# Designing a minibinder against a glutathione S-transferase Mu 2-like protein

The target is glutathione S-transferase Mu 2-like from Bolinopsis microptera, possibly just one domain of it.

Target sequence: MTITLGYWDIRAKGEACRYLLRYSGVDWTDRRIEMTEEGYKSWYSEKLELGLDLPNLPYLIDGDIKITQSVAICRYLGRKFGLVPGDDEKDIVKNEMIEQEAVDLRAAFQEILKKDQFEEKKPAYFENLEKKLEILDKYIGDGPFVLGEKLTYVDFMLYEFVSQIRKLTAERVDKAENLARFLQIFQELPQLQDYFNSEKLAAEVPINPSFSAFPG

Starting binder: GEFVLFAPDLGVVAHFAPNPLGRPVAESYTIDGDPIVFELDPRLERLLDRLKRVEADPGSSPAERRRAAEELARALAEAVDEIEARRRQ

The predicted pose of the binder on its target:
């Protein structure tokens, strides 16, 4: 039985889920819905027919387990693939805090990308980003991953969201030396090399290109 | 029935469904493709009804159709921005 991940044909909230599936080596289907009029109509016609309890994108179907909400999907895949913290309460709390920080980083990044607001909002975003990256950099530590040698699903979330921010402002991300090292180490994961070197990665867009000032 | 406004150049893609207990419900999609679902206020309902009539009328000009779509899109974008701002509070 193959796992299906359904999402728009963009990175956004789906890409960390895709990284987890690619890392695992399981058979899975990458169901992508185009952000065109036909694609939106297709999703409207399909969303109530998939047996999802809370219909939304992204969704994951693994046999009789059906999940929506991207963080819930990442947590499920983390458990399924053994990419979760152990029993140390400090590690568990650090993972939970970084999960929410990653979500917040992406939300703040997404908020400025509308074409008519981008240049106006960018200076304040950069100032706040610098402060947040400095604090996060200290908390992350010297790695290799958030919990040292233990790779977990939050590393996939953090990698995706910080690497997208880096495309907008490499200078600011690279000043956070622990985060920069983390990105490099994560990018060297052998399980993801086929994808990282693929033409598919080069063609991926971070968000809906029709709305966005930032191509990704 | 159901109606779709596809105006990505104006920052709006939305699906409208009838609501037997009230005014139509919009499912508007953010730049990430996340849905924001809400019942239309009376102004939005009037703008939706106007766009539907203009689109159904073979005598309507392309300029009239574009103007009706732009008015609804602009008003809908404002409503969505207000909802998103409240969620951040």
């Amino acid at each position: 039985m193959t796992i299906t991940l359904g999402y728009w044909d963009i990175r956004a909230k789906g890409e960390a889920c895709r990284y987890l599936l690619r890392y695992s080596g399981v058979d899975w289907t990458d169901r992508r819905i185009e952000m065109t009029e036909e694609g939106y109509k297709s999703w409207y016609s399909e969303k109530l027919e998939l047996g999802l309890d809370l219909p939304n994108l992204p969704y994951l179907i693994d046999g009789d387990i059906k999940i929506t909400q991207s963080v819930a999907i990442c947590r499920y895949l983390g458990r399924k693939f053994g990419l979760v913290p152990g029993d140390d309460e400090k590690d568990i709390v650090k993972n939970e805090m970084i999960e929410q920080e990653a979500v917040d980083l992406r939300a703040a990044f997404q908020e400025i990308l509308k074409k008519d607001q981008f240049e106006e909002k960018k200076p304040a975003y950069f100032e706040n980003l610098e402060k947040k990256l400095e604090i996060l950099d200290k908390y992350i530590g010297d790695g290799p991953f958030v919990l040292g040698e233990k790779l977990t699903y939050v590393d996939f979330m953090l990698y995706e969201f910080v690497s997208q921010i880096r495309k907008l402002t490499a200078e600011r991300v690279d000043k956070a030396e622990n985060l920069a090292r983390f990105l490099q180490i994560f990018q060297e994961l052998p399980q993801l090399q086929d994808y990282f070197n693929s033409e598919k990665l080069a063609a991926e867009v971070p968000i809906n290109p029709s709305f966005s000032a930032f191509p990704g | 029935g159901e109606f779709v406004l596809f105006a990505p150049d104006l920052g709006v893609v939305a699906h409208f469904a009838p609501n037997p207990l009230g005014r139509p419900v919009a499912e508007s999609y953010t730049i990430d493709g996340d849905p924001i679902v809400f019942e239309l206020d009376p102004r939005l309902e009037r703008l939706l009804d106007r766009l539907k009539r203009v689109e159904a009328d073979p005598g309507s000009s392309p300029a009239e159709r574009r103007r009706a779509a732009e008015e609804l899109a602009r008003a809908l974008a404002e409503a969505v921005d207000e909802i998103e701002a409240r969620r951040r509070q």

All structures and binding effects here are model predictions, and experiments might show something different.

## p.Val13Met, p.Tyr29Gln and p.Ile31Met

In the binder, Val13 (strand 2) rests on the target's Tyr40 and Phe211, and Tyr29 (strand 3) on its Trp8 and Tyr40. Loop residue Ile31 nestles among target residues including Leu113, Ile207 and Phe211.

Predicted affinity falls, so the starting design remains the incumbent. The pose shifts: Met13 reaches the target's Trp8, Met31 moves to its Ile10 and Met35, and Gln29 makes only glancing contact. Losing the ring at 29 may loosen the aromatic packing, though any of the substitutions could contribute.

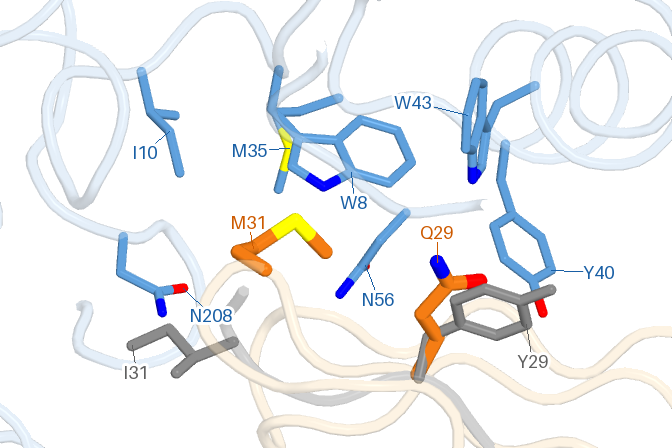
p.Ile31Met and p.Tyr29Gln near target Trp8, Ile10, Met35 and Tyr40, with the old binder laid onto the new pose (old side chains gray, new orange, target blue). The close-ups each come from a single predicted structure, whose polar contacts are dashed; a bond that most other predictions lack is treated as absent in the text.

## p.Val13Leu and p.Asp34Pro

Binder Val13 lies against the target's Tyr40 and Phe211, while Asp34 in strand 4 forms a salt bridge with target Lys13.

Predicted affinity falls steeply, and no reliable pose emerges. Proline removes both a charge and a backbone NH, which could disrupt the strand, but leucine's part cannot be separated.

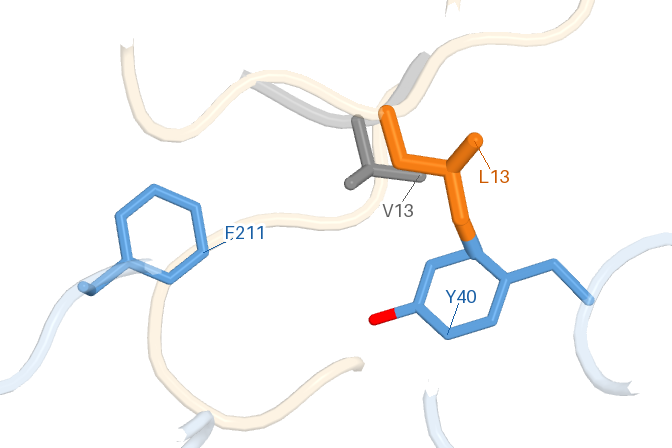
p.Val13Leu beside target Tyr40 and Phe211.

## p.Phe6Leu, p.Val12Ile and p.Asp32His

Phe6, on the binder's strand 1, covers target Thr36, Glu37 and Tyr40, and Val12 on strand 2 grazes target Phe211. Loop residue Asp32 pairs with the target's Arg106 and makes a backbone hydrogen bond to its Tyr7.

The result is a large fall in predicted affinity. The binder cannot be placed with confidence, plausibly because a ring and a salt-bridging acid disappear together.

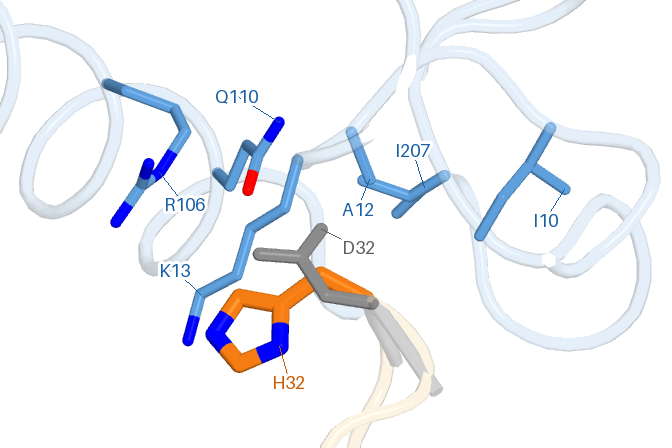
p.Asp32His among target Ala12, Lys13, Arg106 and Gln110.

## p.Asp9Glu, p.His15Phe and p.Ser28Val

The binder's His15, on strand 2, touches target Tyr44. Neither Asp9, in a loop, nor Ser28, on strand 3, has a lasting contact.

Predicted affinity rises sharply, and this variant becomes the incumbent. Phe15 spreads across Tyr40, Lys41 and Tyr44 of the target helix, and binder Tyr29 picks up target Trp43. Glu9 only brushes target Ser210, and Val28 makes no steady contact. A nonpolar ring suits tyrosine rings and a lysine's aliphatic stem, making Phe15 the likeliest contributor, although it is not tested alone.

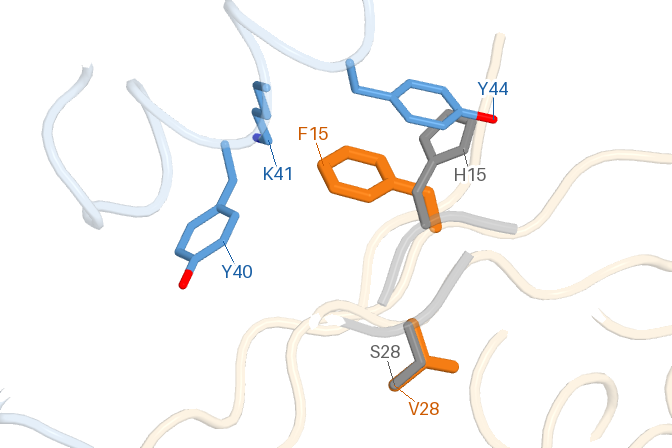
p.His15Phe and p.Ser28Val, with target Tyr40, Lys41 and Tyr44.

## p.Glu2Gln and p.Glu84Gln

In the incumbent, Glu2 near the N-terminus leans on target Tyr44, and Glu84 in helix 2 bridges to target Lys114.

Predicted affinity holds level, and the incumbent stays. Gln2 keeps the tyrosine contact, while Gln84 hardly reaches the lysine. Neither charge seems essential, perhaps because binder Asp81 also pairs with that lysine.

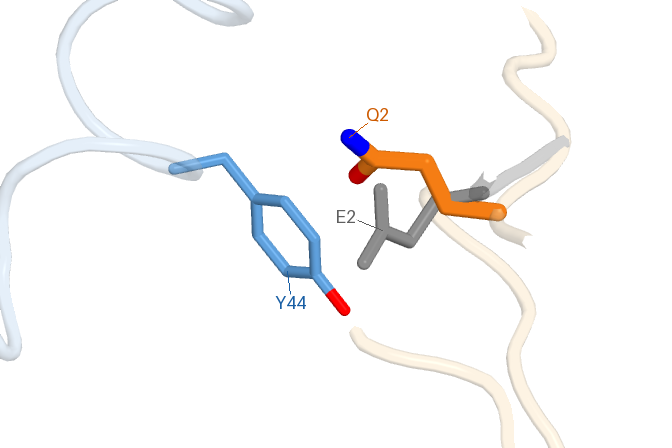
p.Glu2Gln against target Tyr44.

## p.Glu2Met, p.Gly11Tyr and p.Thr30Val

Binder Glu2 contacts target Tyr44, while Gly11 (strand 2) and Thr30 (strand 3) skim target Phe211.

With predicted affinity essentially unchanged, nothing is carried forward. Met2 and Val30 behave like their predecessors. Tyr11 reaches the target's Lys114, Asp116 and Phe211 and hydrogen-bonds to the Asp116 backbone, but binder Glu84 loses its salt bridge. The gains may be offset, or simply worth little.

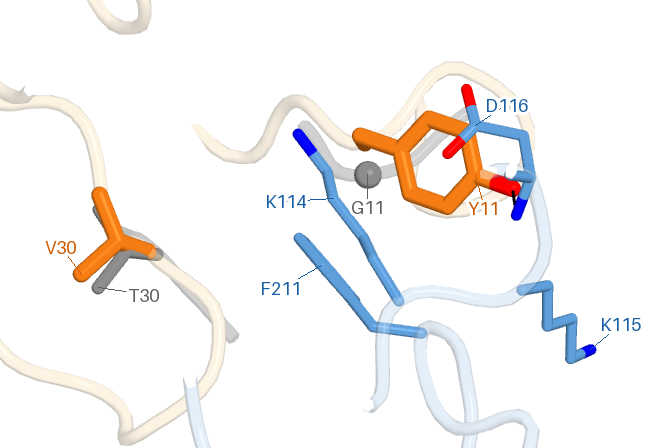
p.Gly11Tyr and p.Thr30Val near target Lys114, Asp116 and Phe211.

## p.Val12Phe and p.Asp81Glu

The binder's Val12 is only just in reach of target Phe211, and Asp81 in helix 2 is salt-bridged to target Lys114.

Here predicted affinity falls a long way, and the variant is dropped. Phe12 adds no real packing, Glu81 has no stable partner, and binder Asp32 loses target Arg106. The longer acid may be misplaced, or the bulky ring may disturb how the sheet sits.

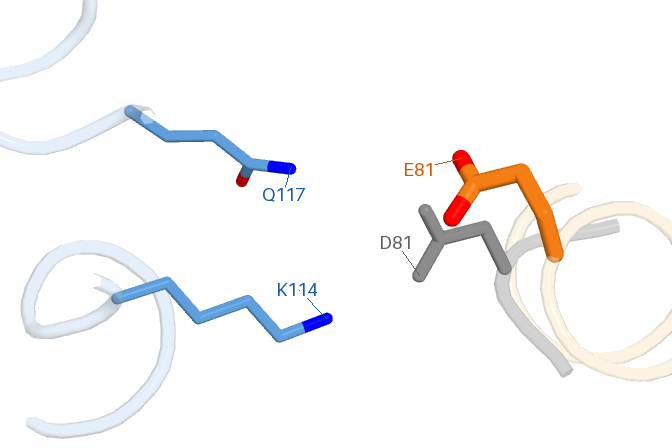
p.Asp81Glu with target Lys114 and Gln117.

## p.Gly11Ala and p.Ile31Gly

Binder Gly11 grazes target Phe211, and Ile31 now lies against the target's Leu113, Lys114, Ile207 and Phe211.

Predicted affinity barely moves, leaving the incumbent in place. Ala11 settles on target Phe211. Gly31 gives up side-chain packing but forms a backbone hydrogen bond with target Asn208, as does binder Asp32 with target Tyr7. These may compensate, or the isoleucine may matter less than its contacts suggest.

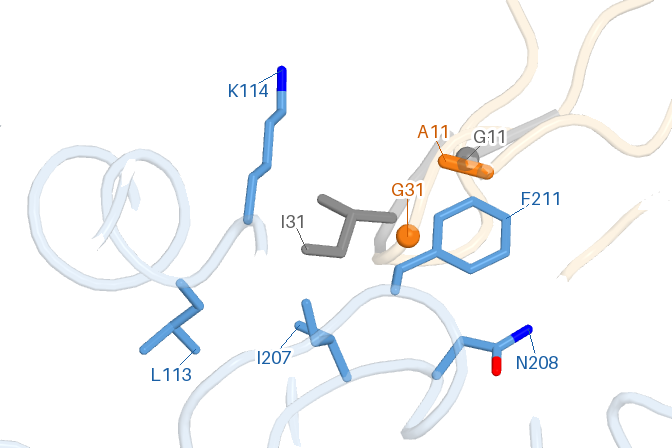
p.Ile31Gly and p.Gly11Ala near target Leu113, Ile207, Asn208 and Phe211.

## p.Tyr29Met and p.Ile31Phe

Binder Tyr29 sits among the target's Trp8, Tyr40 and Trp43, with Ile31 on the patch around target Leu113 and Ile207.

A steep fall in predicted affinity rules this pair out. Met29 reaches the target's Met35 and Phe211 but leaves its Trp43, Phe31 misses its Leu113, and binder Phe15 slips off its Tyr40 and Lys41. Both replacements of Tyr29 accompany a fall, suggesting that its ring helps seat the sheet, though position 31 changes both times too.

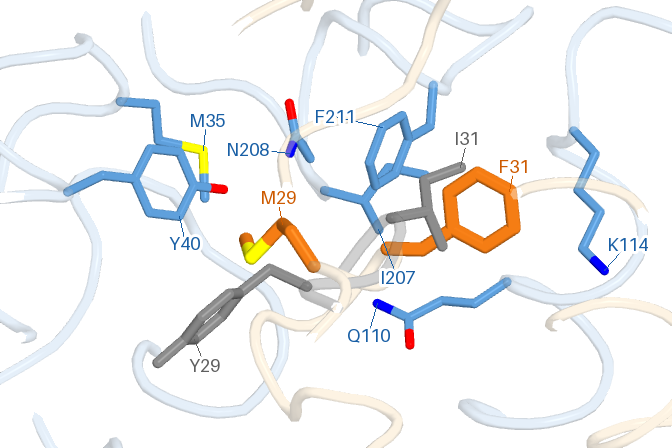
p.Ile31Phe and p.Tyr29Met with target Met35, Tyr40, Ile207 and Phe211.

## p.Phe6Asn, p.Asp32Pro and p.Arg88Leu

Binder Phe6 covers target Thr36, Glu37 and Tyr40. Asp32 pairs with the target's Arg106, and Arg88, in helix 2, with its Glu111.

Predicted affinity falls drastically, and no trustworthy pose is found. Stripping out a ring and the charges behind both salt bridges is probably too much, but the blame cannot be divided.

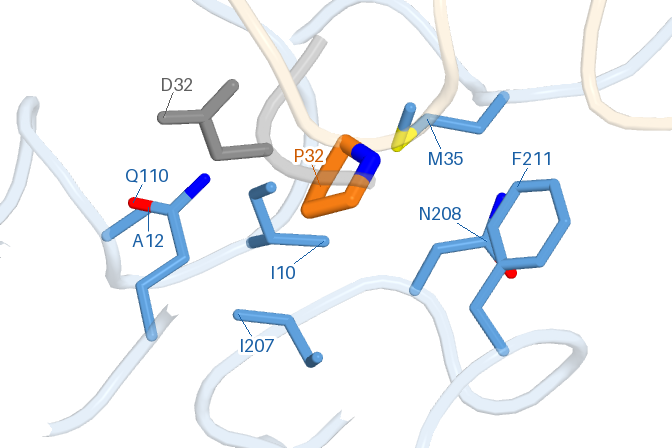
p.Asp32Pro near target Ile10, Ala12, Gln110 and Asn208.

## p.Ile31Leu and p.Asp34Glu

Binder Ile31 occupies the patch around target Leu113 and Ile207, and Asp34 bridges to target Lys13.

No appreciable change in predicted affinity follows, so the incumbent stands. Leu31 keeps much of the packing and makes a backbone hydrogen bond with target Asn208, while Glu34 preserves the salt bridge. Retaining the chemistry apparently suffices here.

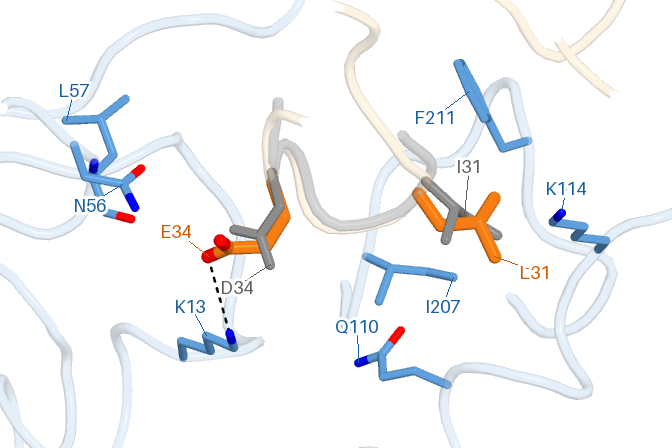
p.Ile31Leu and p.Asp34Glu with target Lys13, Lys114, Ile207 and Phe211.

## p.Val4Met and p.Pro18Arg

On the binder's strand 1, Val4 touches target Lys41. Pro18, on strand 2, has no steady partner.

Predicted affinity rises, and both substitutions join the incumbent. Met4 extends to target Glu37 while keeping Lys41, whereas Arg18 stays unengaged. The longer nonpolar side chain probably covers more of the aliphatic stems along this target helix.

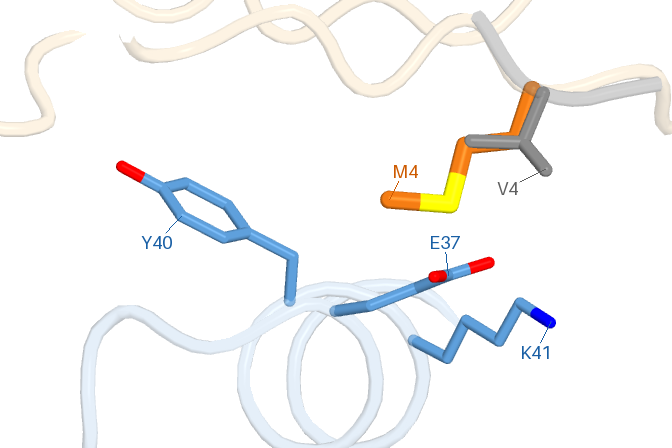
p.Val4Met with target Glu37, Tyr40 and Lys41.

## p.Phe15Met and p.Asp81Gln

Binder Phe15 spans the target's Tyr40, Lys41 and Tyr44, and Asp81 pairs with its Lys114.

This time predicted affinity falls, and the incumbent is kept. Met15 holds only target Tyr44, as histidine did, and Gln81 trades the salt bridge for a faint contact with target Gln117. Either loss could explain the result, and both fit the earlier variants at these positions.

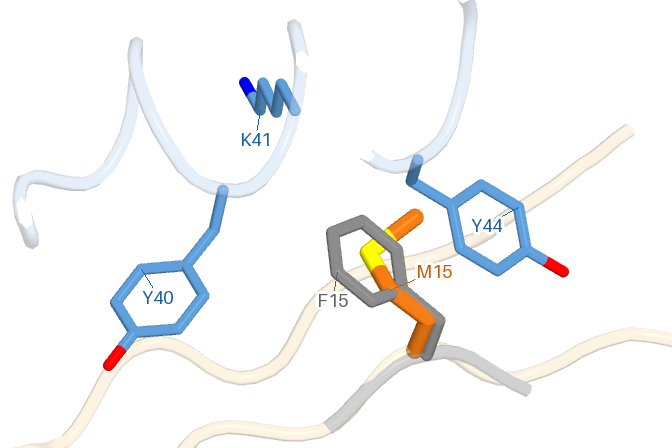
p.Phe15Met beside target Tyr40, Lys41 and Tyr44.

## p.Ala7Tyr and p.Gly33Asp

Binder Ala7, on strand 1, makes no lasting contact. Gly33, on strand 4, hydrogen-bonds through its backbone to target Trp8.

Predicted affinity falls, and neither substitution is retained. The binder's new Tyr7 finds no partner. Asp33 bonds to the target's Tyr7 and bridges to its Lys13, but the Trp8 bond is gone, and binder Asp32 and Asp34 lose packing. Glycine may allow a close backbone approach that a side chain obstructs.

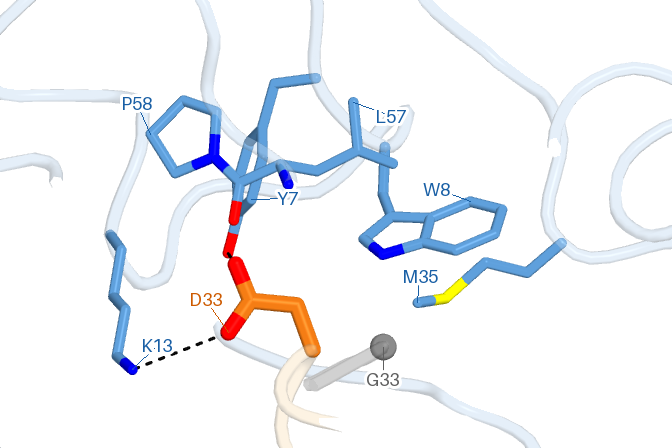
p.Gly33Asp among target Tyr7, Trp8 and Lys13.

## p.Met4Phe and p.Arg18Pro

Binder Met4 lies on target Glu37 and Lys41, while Arg18, which here reverts to proline, has no steady contact.

Predicted affinity stays about where it was, as does the incumbent. Phe4 keeps methionine's partners and adds target Tyr40. Since restoring proline alongside it costs nothing evident, the earlier gain probably came from a larger hydrophobe at position 4.

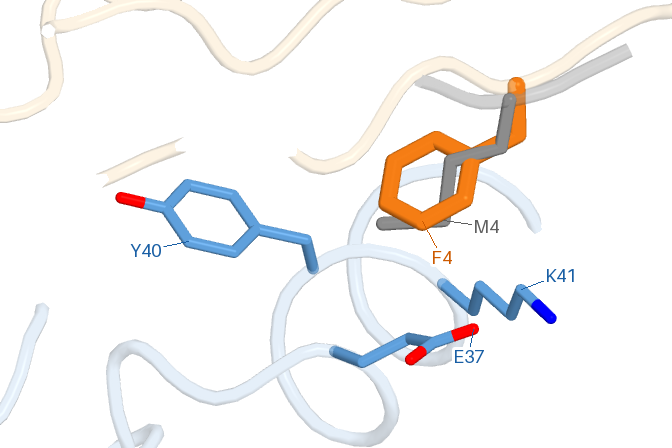
p.Met4Phe against target Glu37, Tyr40 and Lys41.

## p.Phe6Tyr, p.Ile31Gly and p.Gly33Asp

Binder Phe6 covers target Thr36, Glu37 and Tyr40. Ile31 now touches the target's Gln110 and Leu113, and Gly33 bonds to its Trp8.

The combination brings a fall in predicted affinity and is set aside. Tyr6 keeps phenylalanine's contacts, but Gly31 has almost none. Asp33 bridges to the target's Lys13 and Arg106 yet again loses its Trp8. Because Gly31 was tolerated earlier, Asp33 is the stronger suspect.

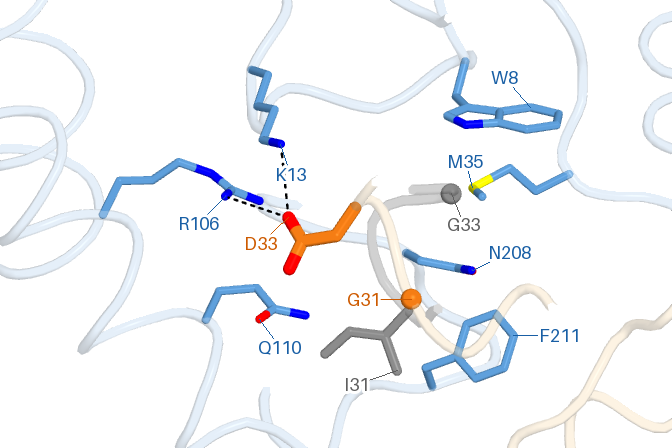
p.Ile31Gly and p.Gly33Asp near target Trp8, Lys13, Arg106 and Phe211.

## The resulting design

The best design carries p.Val4Met, p.Asp9Glu, p.His15Phe, p.Pro18Arg and p.Ser28Val. Its predicted affinity is far above that of the start, and its interface is modelled with confidence.

Final binder: GEFMLFAPELGVVAFFARNPLGRPVAEVYTIDGDPIVFELDPRLERLLDRLKRVEADPGSSPAERRRAAEELARALAEAVDEIEARRRQ

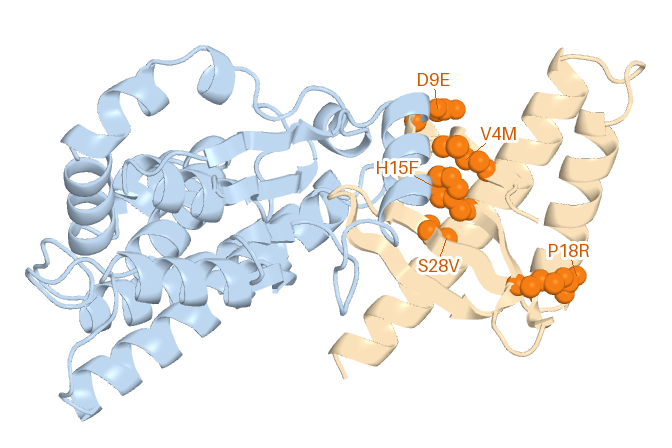
The whole final complex, target pale blue and binder pale orange, with side chains that differ from the start as orange spheres.

## What this target wants from a binder

The predictions favor a hydrophobic sheet face against the target's Glu37 to Tyr44 stretch and Trp8. On the binder, that means methionine or phenylalanine at 4, rings at 6, 15 and 29, and valine retained at 13.

They also favor charges matched to the target: Asp32 for its Arg106, aspartate or glutamate at 34 for its Lys13, and Asp81 for its Lys114. Binder Arg88 pairs with target Glu111, though its own contribution is unclear. Glycine at 33 preserves the backbone bond to target Trp8. Binder positions 2, 11, 18, 30 and 84 look permissive, and 31 can accept leucine or glycine.

Since substitutions always come in groups, the cautions are inferences. The predictions argue against losing the rings, putting proline at 32 or 34, replacing Asp32 or Asp81, adding a bulky ring at 12, or trading Gly33's backbone bond for extra salt bridges.